# Mutating a minibinder against a type III secretion chaperone

The site on this type III secretion system chaperone from Hyphomicrobiales posed a mixed chemical problem. A binder had to satisfy the backbone hydrogen-bonding groups of an exposed strand edge, cover nonpolar side chains on neighboring helices and loops, and accommodate the charged residues around them.

Target sequence: MQSVDEALEAIRVLAGLPRLALDGDGQVELIFDKTIRVAIAKIDAGSFELYTELPGLGQDLDRDVLVRLMTANYLGEATGPGRLMLDPRDRVVCYGQRVEVGPLDAAQLEATLLGFMKYVAFLRSEDAAALIRGPREAEAAAPAGDLMIRI

Starting binder, 91 residues: DDDAEVVIEVEEDDDGRRRIRIEIDDEAAEALVEEAAEDPRSRLRLKILLRGYSAAGDGGRELRERLNRILDEAEIPEEEKAMLRELLAAV

Co-folded model of the target and the binder:
Amino acid sequence: MQSVDEALEAIRVLAGLPRLALDGDGQVELIFDKTIRVAIAKIDAGSFELYTELPGLGQDLDRDVLVRLMTANYLGEATGPGRLMLDPRDRVVCYGQRVEVGPLDAAQLEATLLGFMKYVAFLRSEDAAALIRGPREAEAAAPAGDLMIRI
Amino acid sequence: DDDAEVVIEVEEDDDGRRRIRIEIDDEAAEALVEEAAEDPRSRLRLKILLRGYSAAGDGGRELRERLNRILDEAEIPEEEKAMLRELLAAV
Repeated sequence: MQSVDEALEAIRVLAGLPRLALDGDGQVELIFDKTIRVAIAKIDAGSFELYTELPGLGQDLDRDVLVRLMTANYLGEATGPGRLMLDPRDRVVCYGQRVEVGPLDAAQLEATLLGFMKYVAFLRSEDAAALIRGPREAEAAAPAGDLMIRI
Repeated sequence: DDDAEVVIEVEEDDDGRRRIRIEIDDEAAEALVEEAAEDPRSRLRLKILLRGYSAAGDGGRELRERLNRILDEAEIPEEEKAMLRELLAAV
């Protein structure tokens, strides 16, 4: 695709979001099921960022949690083509992926969006909480026995 | 019907930030399932919607259950139903 504006038009059509448009700061926020906020932010004419806050991962950022956040980024093993990062203003943990539109066609843009959302769902899950915050956080969030019985 | 839309609300808050609420009622869900039987773009819409809801914990499970009930009652060829059941399960 030749521009972010062209990619936004493709998203409007393919995802059925005809009202999707950037604001005066080059951003828009999508809100799924009243709670999940995914931002689209234009970087320049040929690239944008997809990102979301992960408040469940960012509580009480001690040294061990920060090391696990860094380890989760290692070679993209838990983050795929995106990355975990801290907002410098308030130290909220975020997940973001930069999208360069030039190499992409419409189908590759679709796959990129679905892949991003897949990682958002994972990073908000109990399994990600166990990986990054430790087993006590995952046990507090999990239904007691369903997973243990099936293993 | 205006109540059958996937996009519920577009707003601009006090900071000037533009927000788009993505929610789906039963009539819109029925229409989307029927469209997805023959339209690959409507299948993409289902995937995006379900993945977004899945990040909200119970929201994704509840939406998947709604979509499967709608699919079971839909007047859609069995081949297309089977494809859509696999699509919903894979999300």

All structures and changes in binding described here were computed, not measured.

Initially, binder residues 18 to 22 ran alongside target Glu29 to Asp33, while the binder's second helix lay against the target's helices. Each trial mutated the best binder so far, the parent sequence, and was compared with it.

## Trial 1: isoleucine 48 to phenylalanine, alanine 55 to leucine

Both positions lay in the binder's second helix. Ile48 touched target Ala15 and Phe32, while Ala55 touched target Ile36 and formed a backbone hydrogen bond to target Arg124. The pair was predicted to boost binding greatly and became the parent sequence.

Phe48 kept the old contacts and added target Leu114 and Met117. Leu55 lost the hydrogen bond but reached target Met117, Val120 and Ala121 as well as Ile36. The larger side chains probably covered this nonpolar surface more fully, although their contributions could not be separated.

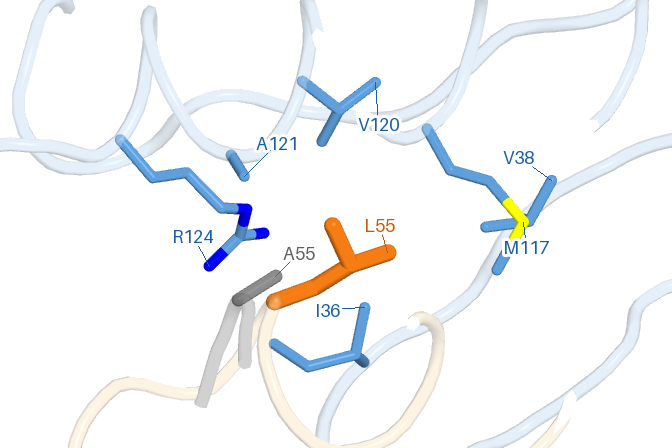
Alanine 55 to leucine near target Ile36, Met117, Val120 and Ala121, with the old side chain gray, the new one orange and target residues blue. The close-ups each come from a single predicted structure, whose polar contacts are dashed; only those that persist from model to model count as bonds in the text.

## Trial 2: glutamate 11 to asparagine

Glu11, in a binder loop, had no persistent contact with the target. The variant ranked lower and was set aside. Asn11 made no lasting contact either, and binder Ala56 lost touch with target Ile36. The contacts offered no clear explanation.

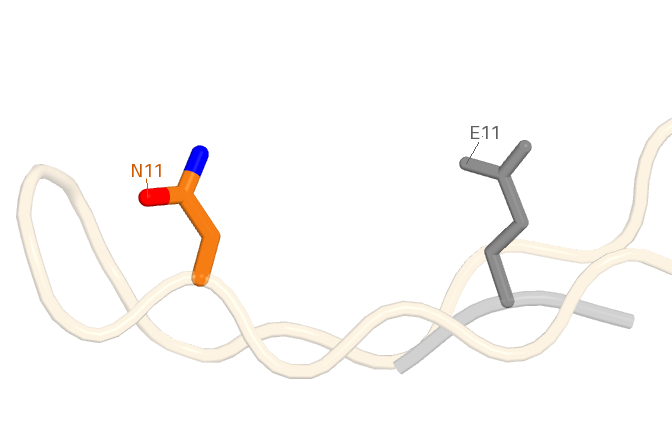
Glutamate 11 to asparagine, with the old binder laid onto the new pose and no target residue close enough to draw.

## Trial 3: leucine 44 to methionine

Leu44, in the second helix, rested against target Leu14 and Glu110. Predicted binding was essentially unchanged, so the parent sequence stood. Met44 preserved those contacts and added target Leu114. The position appeared to accept either of these similarly sized nonpolar side chains.

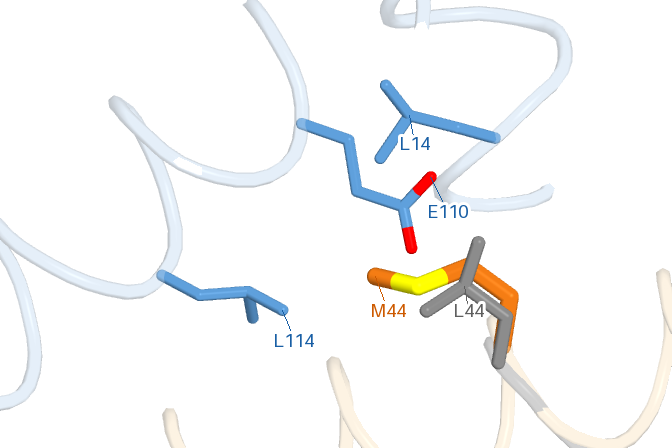
Leucine 44 to methionine beside target Leu14, Glu110 and Leu114.

## Trial 4: isoleucine 8 to leucine, glutamate 23 to phenylalanine

Both were binder loop residues, with Ile8 touching target Leu17 and Glu23 touching target Lys34. The calculation disfavored the pair, which was dropped. Leu8 still met Leu17, whereas Phe23 found no steady partner. Removing an acidic group near a lysine may have been costly, but neither mutation was tested alone.

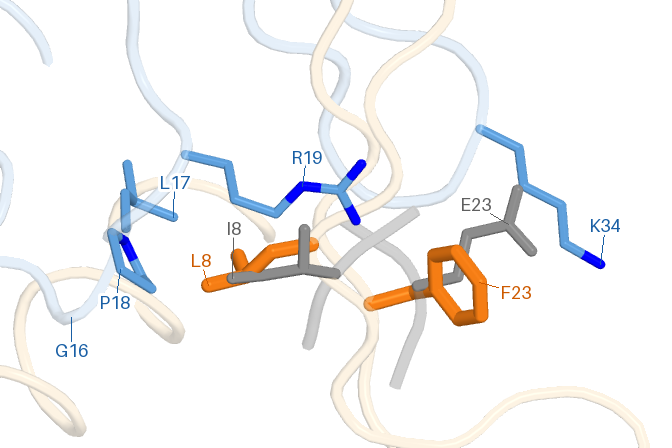
Isoleucine 8 to leucine and glutamate 23 to phenylalanine, with target Leu17, Pro18, Arg19 and Lys34.

## Trial 5: isoleucine 20 to arginine

Ile20, in the binder's strand, contacted target Leu20, Val28 and Leu30, and its backbone paired with target Glu29 and Ile31. The mutation brought a large predicted loss and was discarded. The variant could not be placed reliably on the target. A charged side chain was probably incompatible with the nonpolar surroundings of the paired strands.

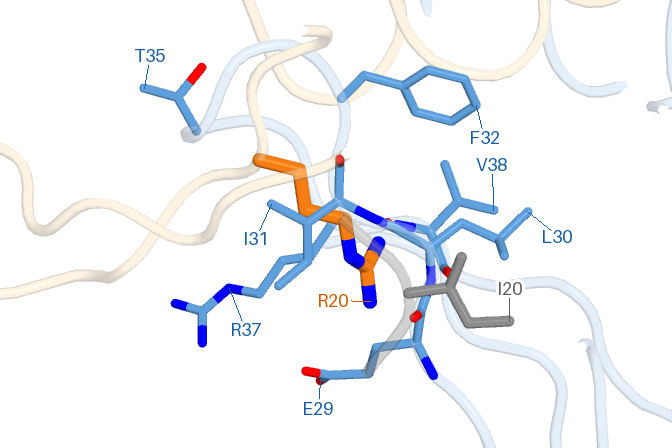
Isoleucine 20 to arginine, with the variant laid onto the earlier pose near target Glu29, Leu30, Ile31 and Phe32.

## Trial 6: phenylalanine 48 to valine, leucine 49 to isoleucine

Phe48 sat among target Ala15, Phe32, Leu114 and Met117, while its helix neighbor Leu49 only grazed Ala15 and Phe32. This variant ranked far lower and was not retained. Val48 reached only Ala15, and Ile49 just brushed Phe32. The smaller valine plausibly left a gap, and both new residues were branched at the beta carbon, which generally suits helices poorly.

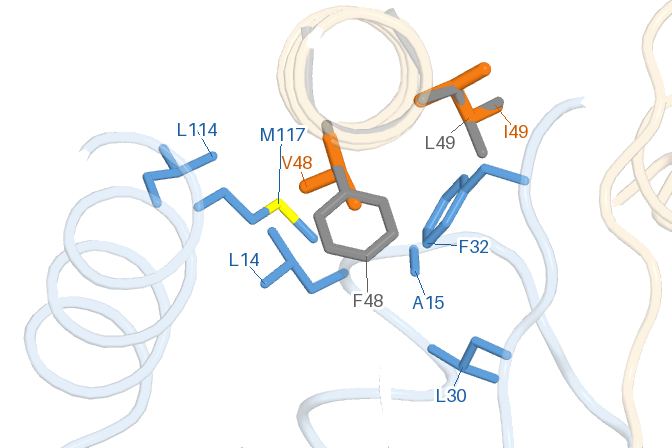
Phenylalanine 48 to valine and leucine 49 to isoleucine, with target Ala15, Phe32, Leu114 and Met117.

## Trial 7: isoleucine 22 to alanine, leucine 49 to phenylalanine

Ile22, in the binder's strand, contacted target Leu17 and Phe32 and paired its backbone with target Ile31 and Asp33. Leu49 lightly touched target Ala15 and Phe32. The mutations were predicted to diminish binding and were not kept.

Ala22 lost Leu17 and the bond to Asp33. Phe49 settled against Ala15, and binder Arg45 gained hydrogen bonds to the backbone of target Val13 and Leu14. These additions may have been too little to offset the looser strand.

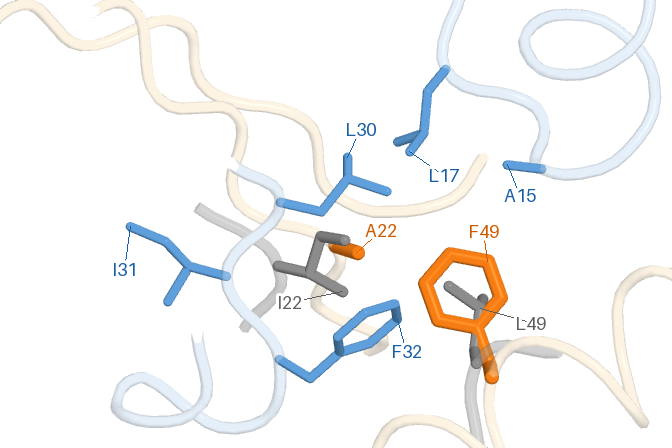
Isoleucine 22 to alanine and leucine 49 to phenylalanine, with target Ala15, Leu17, Ile31 and Phe32.

## Trial 8: arginine 45 to leucine, arginine 51 to lysine

In the second helix, Arg45 lay against target Ala15 and Gly16 and hydrogen-bonded to their backbone. Arg51 lay along target Leu114 and Met117, bonding to the Leu114 backbone. A large predicted loss followed, leaving the parent sequence in place.

Leu45 only skimmed the target, and Lys51 kept the packing without the hydrogen bond. Losing the arginines' bonds to the backbone may have outweighed a new salt bridge between binder Lys47 and target Glu110.

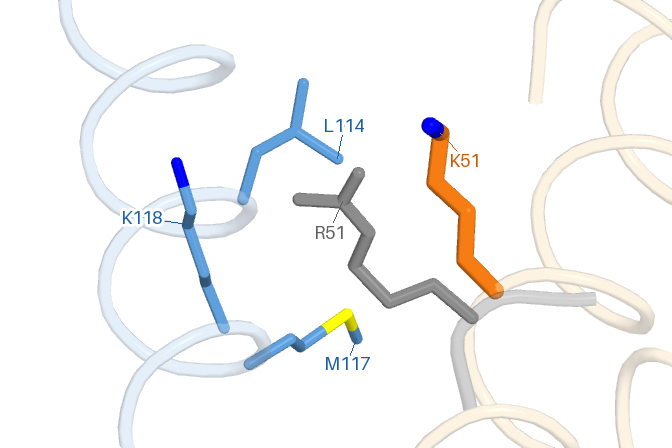
Arginine 51 to lysine beside target Leu114, Met117 and Lys118.

## Trial 9: tyrosine 53 to asparagine

Tyr53, also in the second helix, leaned on target Phe32 and Asp33. The calculation strongly disfavored the mutation, and it was dropped. Asn53 scarcely reached either residue, and binder Ile22 lost its backbone bond to Asp33. The aromatic ring probably both covered this patch and steadied the end of the strand pairing.

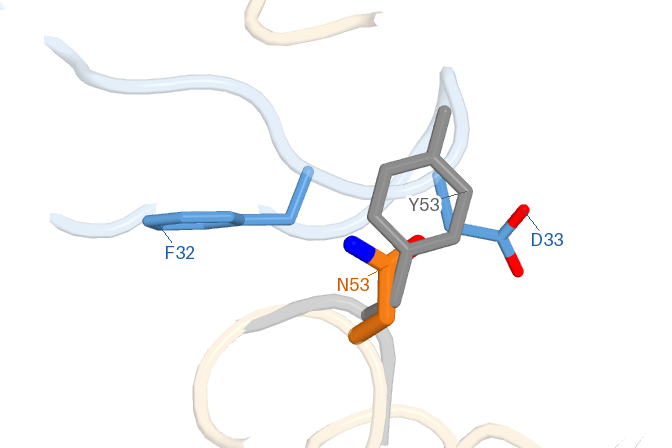
Tyrosine 53 to asparagine beside target Phe32 and Asp33.

## Trial 10: aspartate 1 to glycine, glycine 52 to proline

Asp1, at the binder's amino terminus, had no regular partner, while Gly52, in the second helix, lightly touched target Phe32 and Met117. The variant ranked far lower and was discarded. No dependable bound arrangement emerged. Proline was the likelier cause, since it lacks the amide hydrogen needed within a helix, but it was not tested separately.

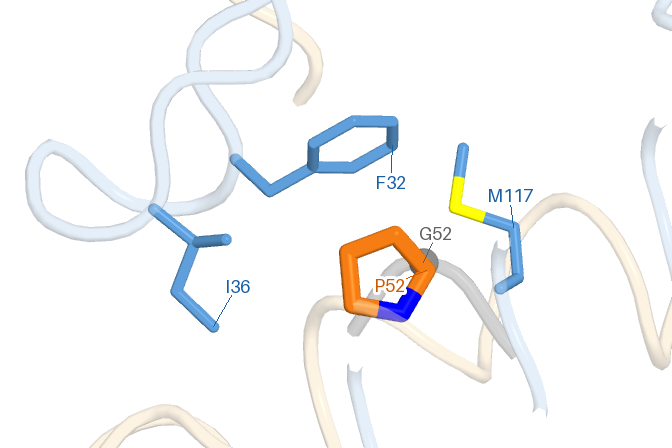
Glycine 52 to proline near target Phe32, Ile36 and Met117.

## Trial 11: valine 10 to aspartate

Val10, in a binder loop, touched target Arg19. The mutation gave a predicted gain and entered the parent sequence. Asp10 made no steady target contact, and contacts were lost elsewhere, including the hydrogen bond from binder Arg51 to target Leu114. Aspartate may have suited an exposed loop near an arginine, but the contacts did not explain the gain.

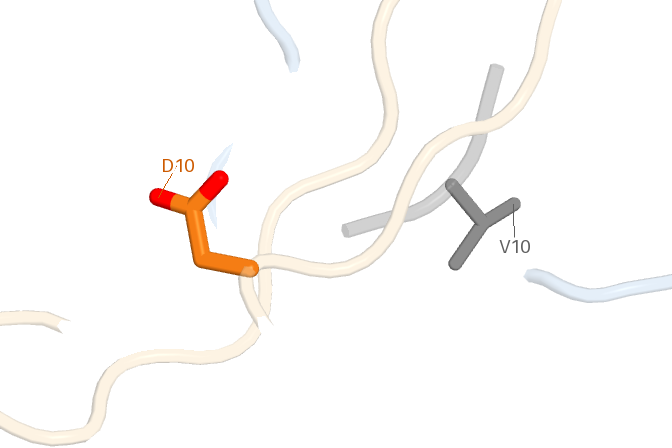
Valine 10 to aspartate, with the old binder laid onto the new pose and no target residue near enough to draw.

## Trial 12: isoleucine 22 to methionine, leucine 55 to tyrosine

Ile22 contacted target Leu17 and Phe32 and paired with target Ile31 and Asp33. Leu55 sat among target Ile36, Met117, Val120 and Ala121. Together the mutations were predicted to diminish binding sharply, and neither was kept.

Met22 retained the packing and added Ile31 but lost the backbone bond to Asp33, while binder Glu23 lost target Lys34. Tyr55 exchanged Met117 for target Arg124. Methionine may have supported the strand less well than a beta-branched residue, or tyrosine may have been too bulky.

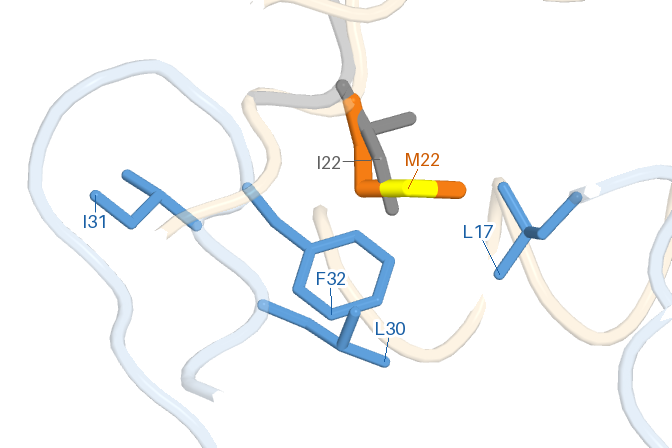
Isoleucine 22 to methionine among target Leu17, Leu30, Ile31 and Phe32.

## Trial 13: arginine 18 to glycine, phenylalanine 48 to valine

Arg18, just before the binder's strand, contacted target Ala21, Asp23 and Val28, with backbone hydrogen bonds to Asp23 and target Glu29. Phe48 touched target Leu14, Ala15, Phe32 and Met117. The pair was heavily disfavored by the calculation and set aside. Its position on the target was uncertain. Glycine may have loosened the entry to the strand while valine reduced the helix's nonpolar contact.

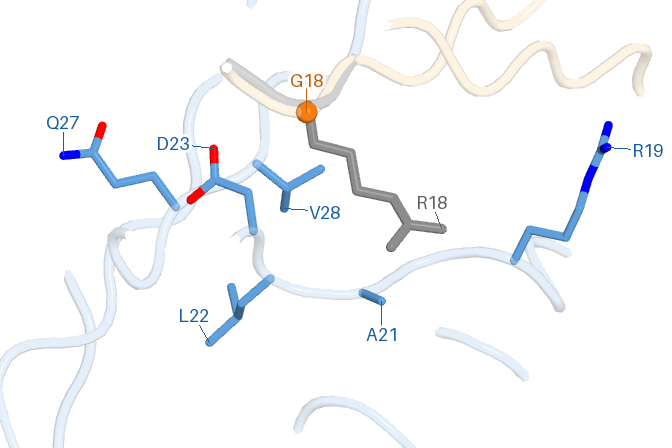
Arginine 18 to glycine near target Ala21, Asp23, Gln27 and Val28.

## Trial 14: leucine 44 to methionine, arginine 51 to methionine

Leu44 touched target Leu14 and Glu110, and Arg51 lay along target Leu114 and Met117. The variant ranked higher and became the parent sequence.

Met44 touched only Leu14. Met51 kept its predecessor's contacts and added target Lys118, while binder Arg17 gained a hydrogen bond to target Gln27. Methionine plausibly suited this nonpolar stretch and removed a positive charge near Lys118. Met44 alone had made little difference in trial 3, which pointed toward Met51, although that trial used an earlier parent sequence.

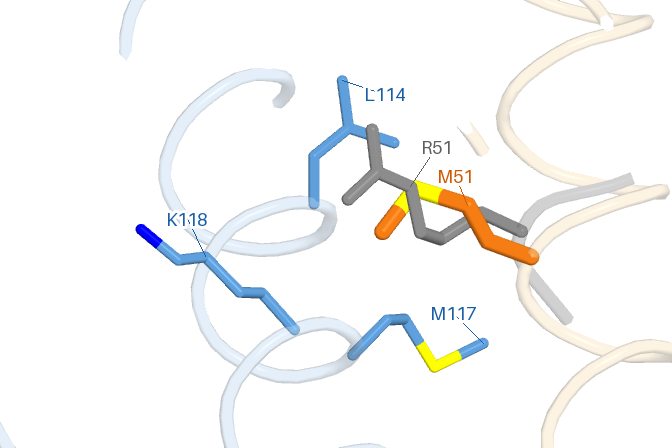
Arginine 51 to methionine beside target Leu114, Met117 and Lys118.

## Trial 15: aspartate 15 to glutamate, arginine 45 to tyrosine

Asp15, in a binder loop, grazed target Asp25, and Arg45 rested on target Ala15 and Gly16. The result was a large predicted loss, and the parent sequence was retained.

Glu15 had no lasting contact, and Tyr45 kept only Ala15. Binder Arg17 lost its bond to target Gln27, and binder Phe48 lost target Leu114. Arginine may have fitted the backbone around Gly16 better than tyrosine or the earlier leucine, but neither replacement was isolated.

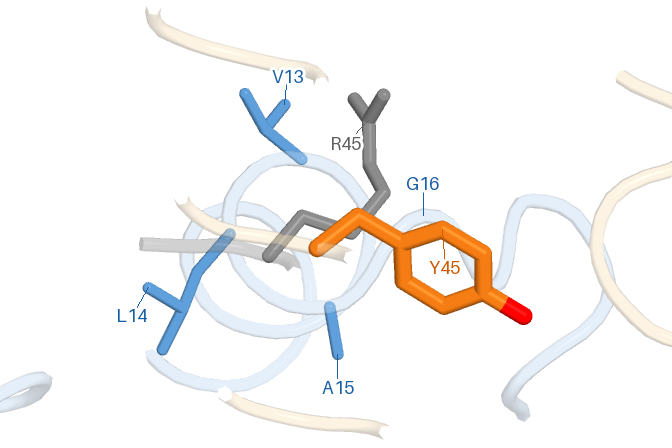
Arginine 45 to tyrosine near target Val13, Leu14, Ala15 and Gly16.

## The resulting design

The best design came from trial 14 and carried Asp10, Met44, Phe48, Met51 and Leu55. It ranked far higher than the starting binder, with a confidently predicted interface.

Final sequence: DDDAEVVIEDEEDDDGRRRIRIEIDDEAAEALVEEAAEDPRSRMRLKFLLMGYSLAGDGGRELRERLNRILDEAEIPEEEKAMLRELLAAV

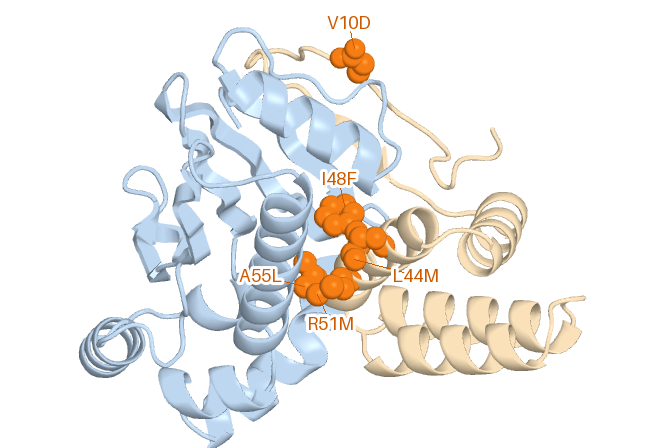
The whole final complex, with the target pale blue, the binder pale orange and side chains that differ from the start as orange spheres.

## What the predictions favored

The predictions favored backbone pairing of binder residues 18 to 22 with target Glu29, Ile31 and Asp33. Isoleucines at binder positions 20 and 22 supplied nonpolar packing, and binder Arg19 formed a salt bridge with target Glu29.

On the binder's helix, they favored an aromatic residue at 48 against target Ala15, Phe32 and Leu114, and another at 53 against target Phe32 and Asp33. The preferred designs had methionine at 51 and leucine at 55, covering the target helix from Leu114 to Ala121. Position 44 accepted leucine or methionine. Away from the core, aspartate was preferred to valine at 10, and glutamate to asparagine at 11.

The clearest substitutions to avoid were arginine at binder position 20 and asparagine at 53. Evidence from paired mutations also argued, less directly, against valine at 48, proline at 52, tyrosine at 55, and replacing binder Arg18, Ile22, Glu23 or Arg45.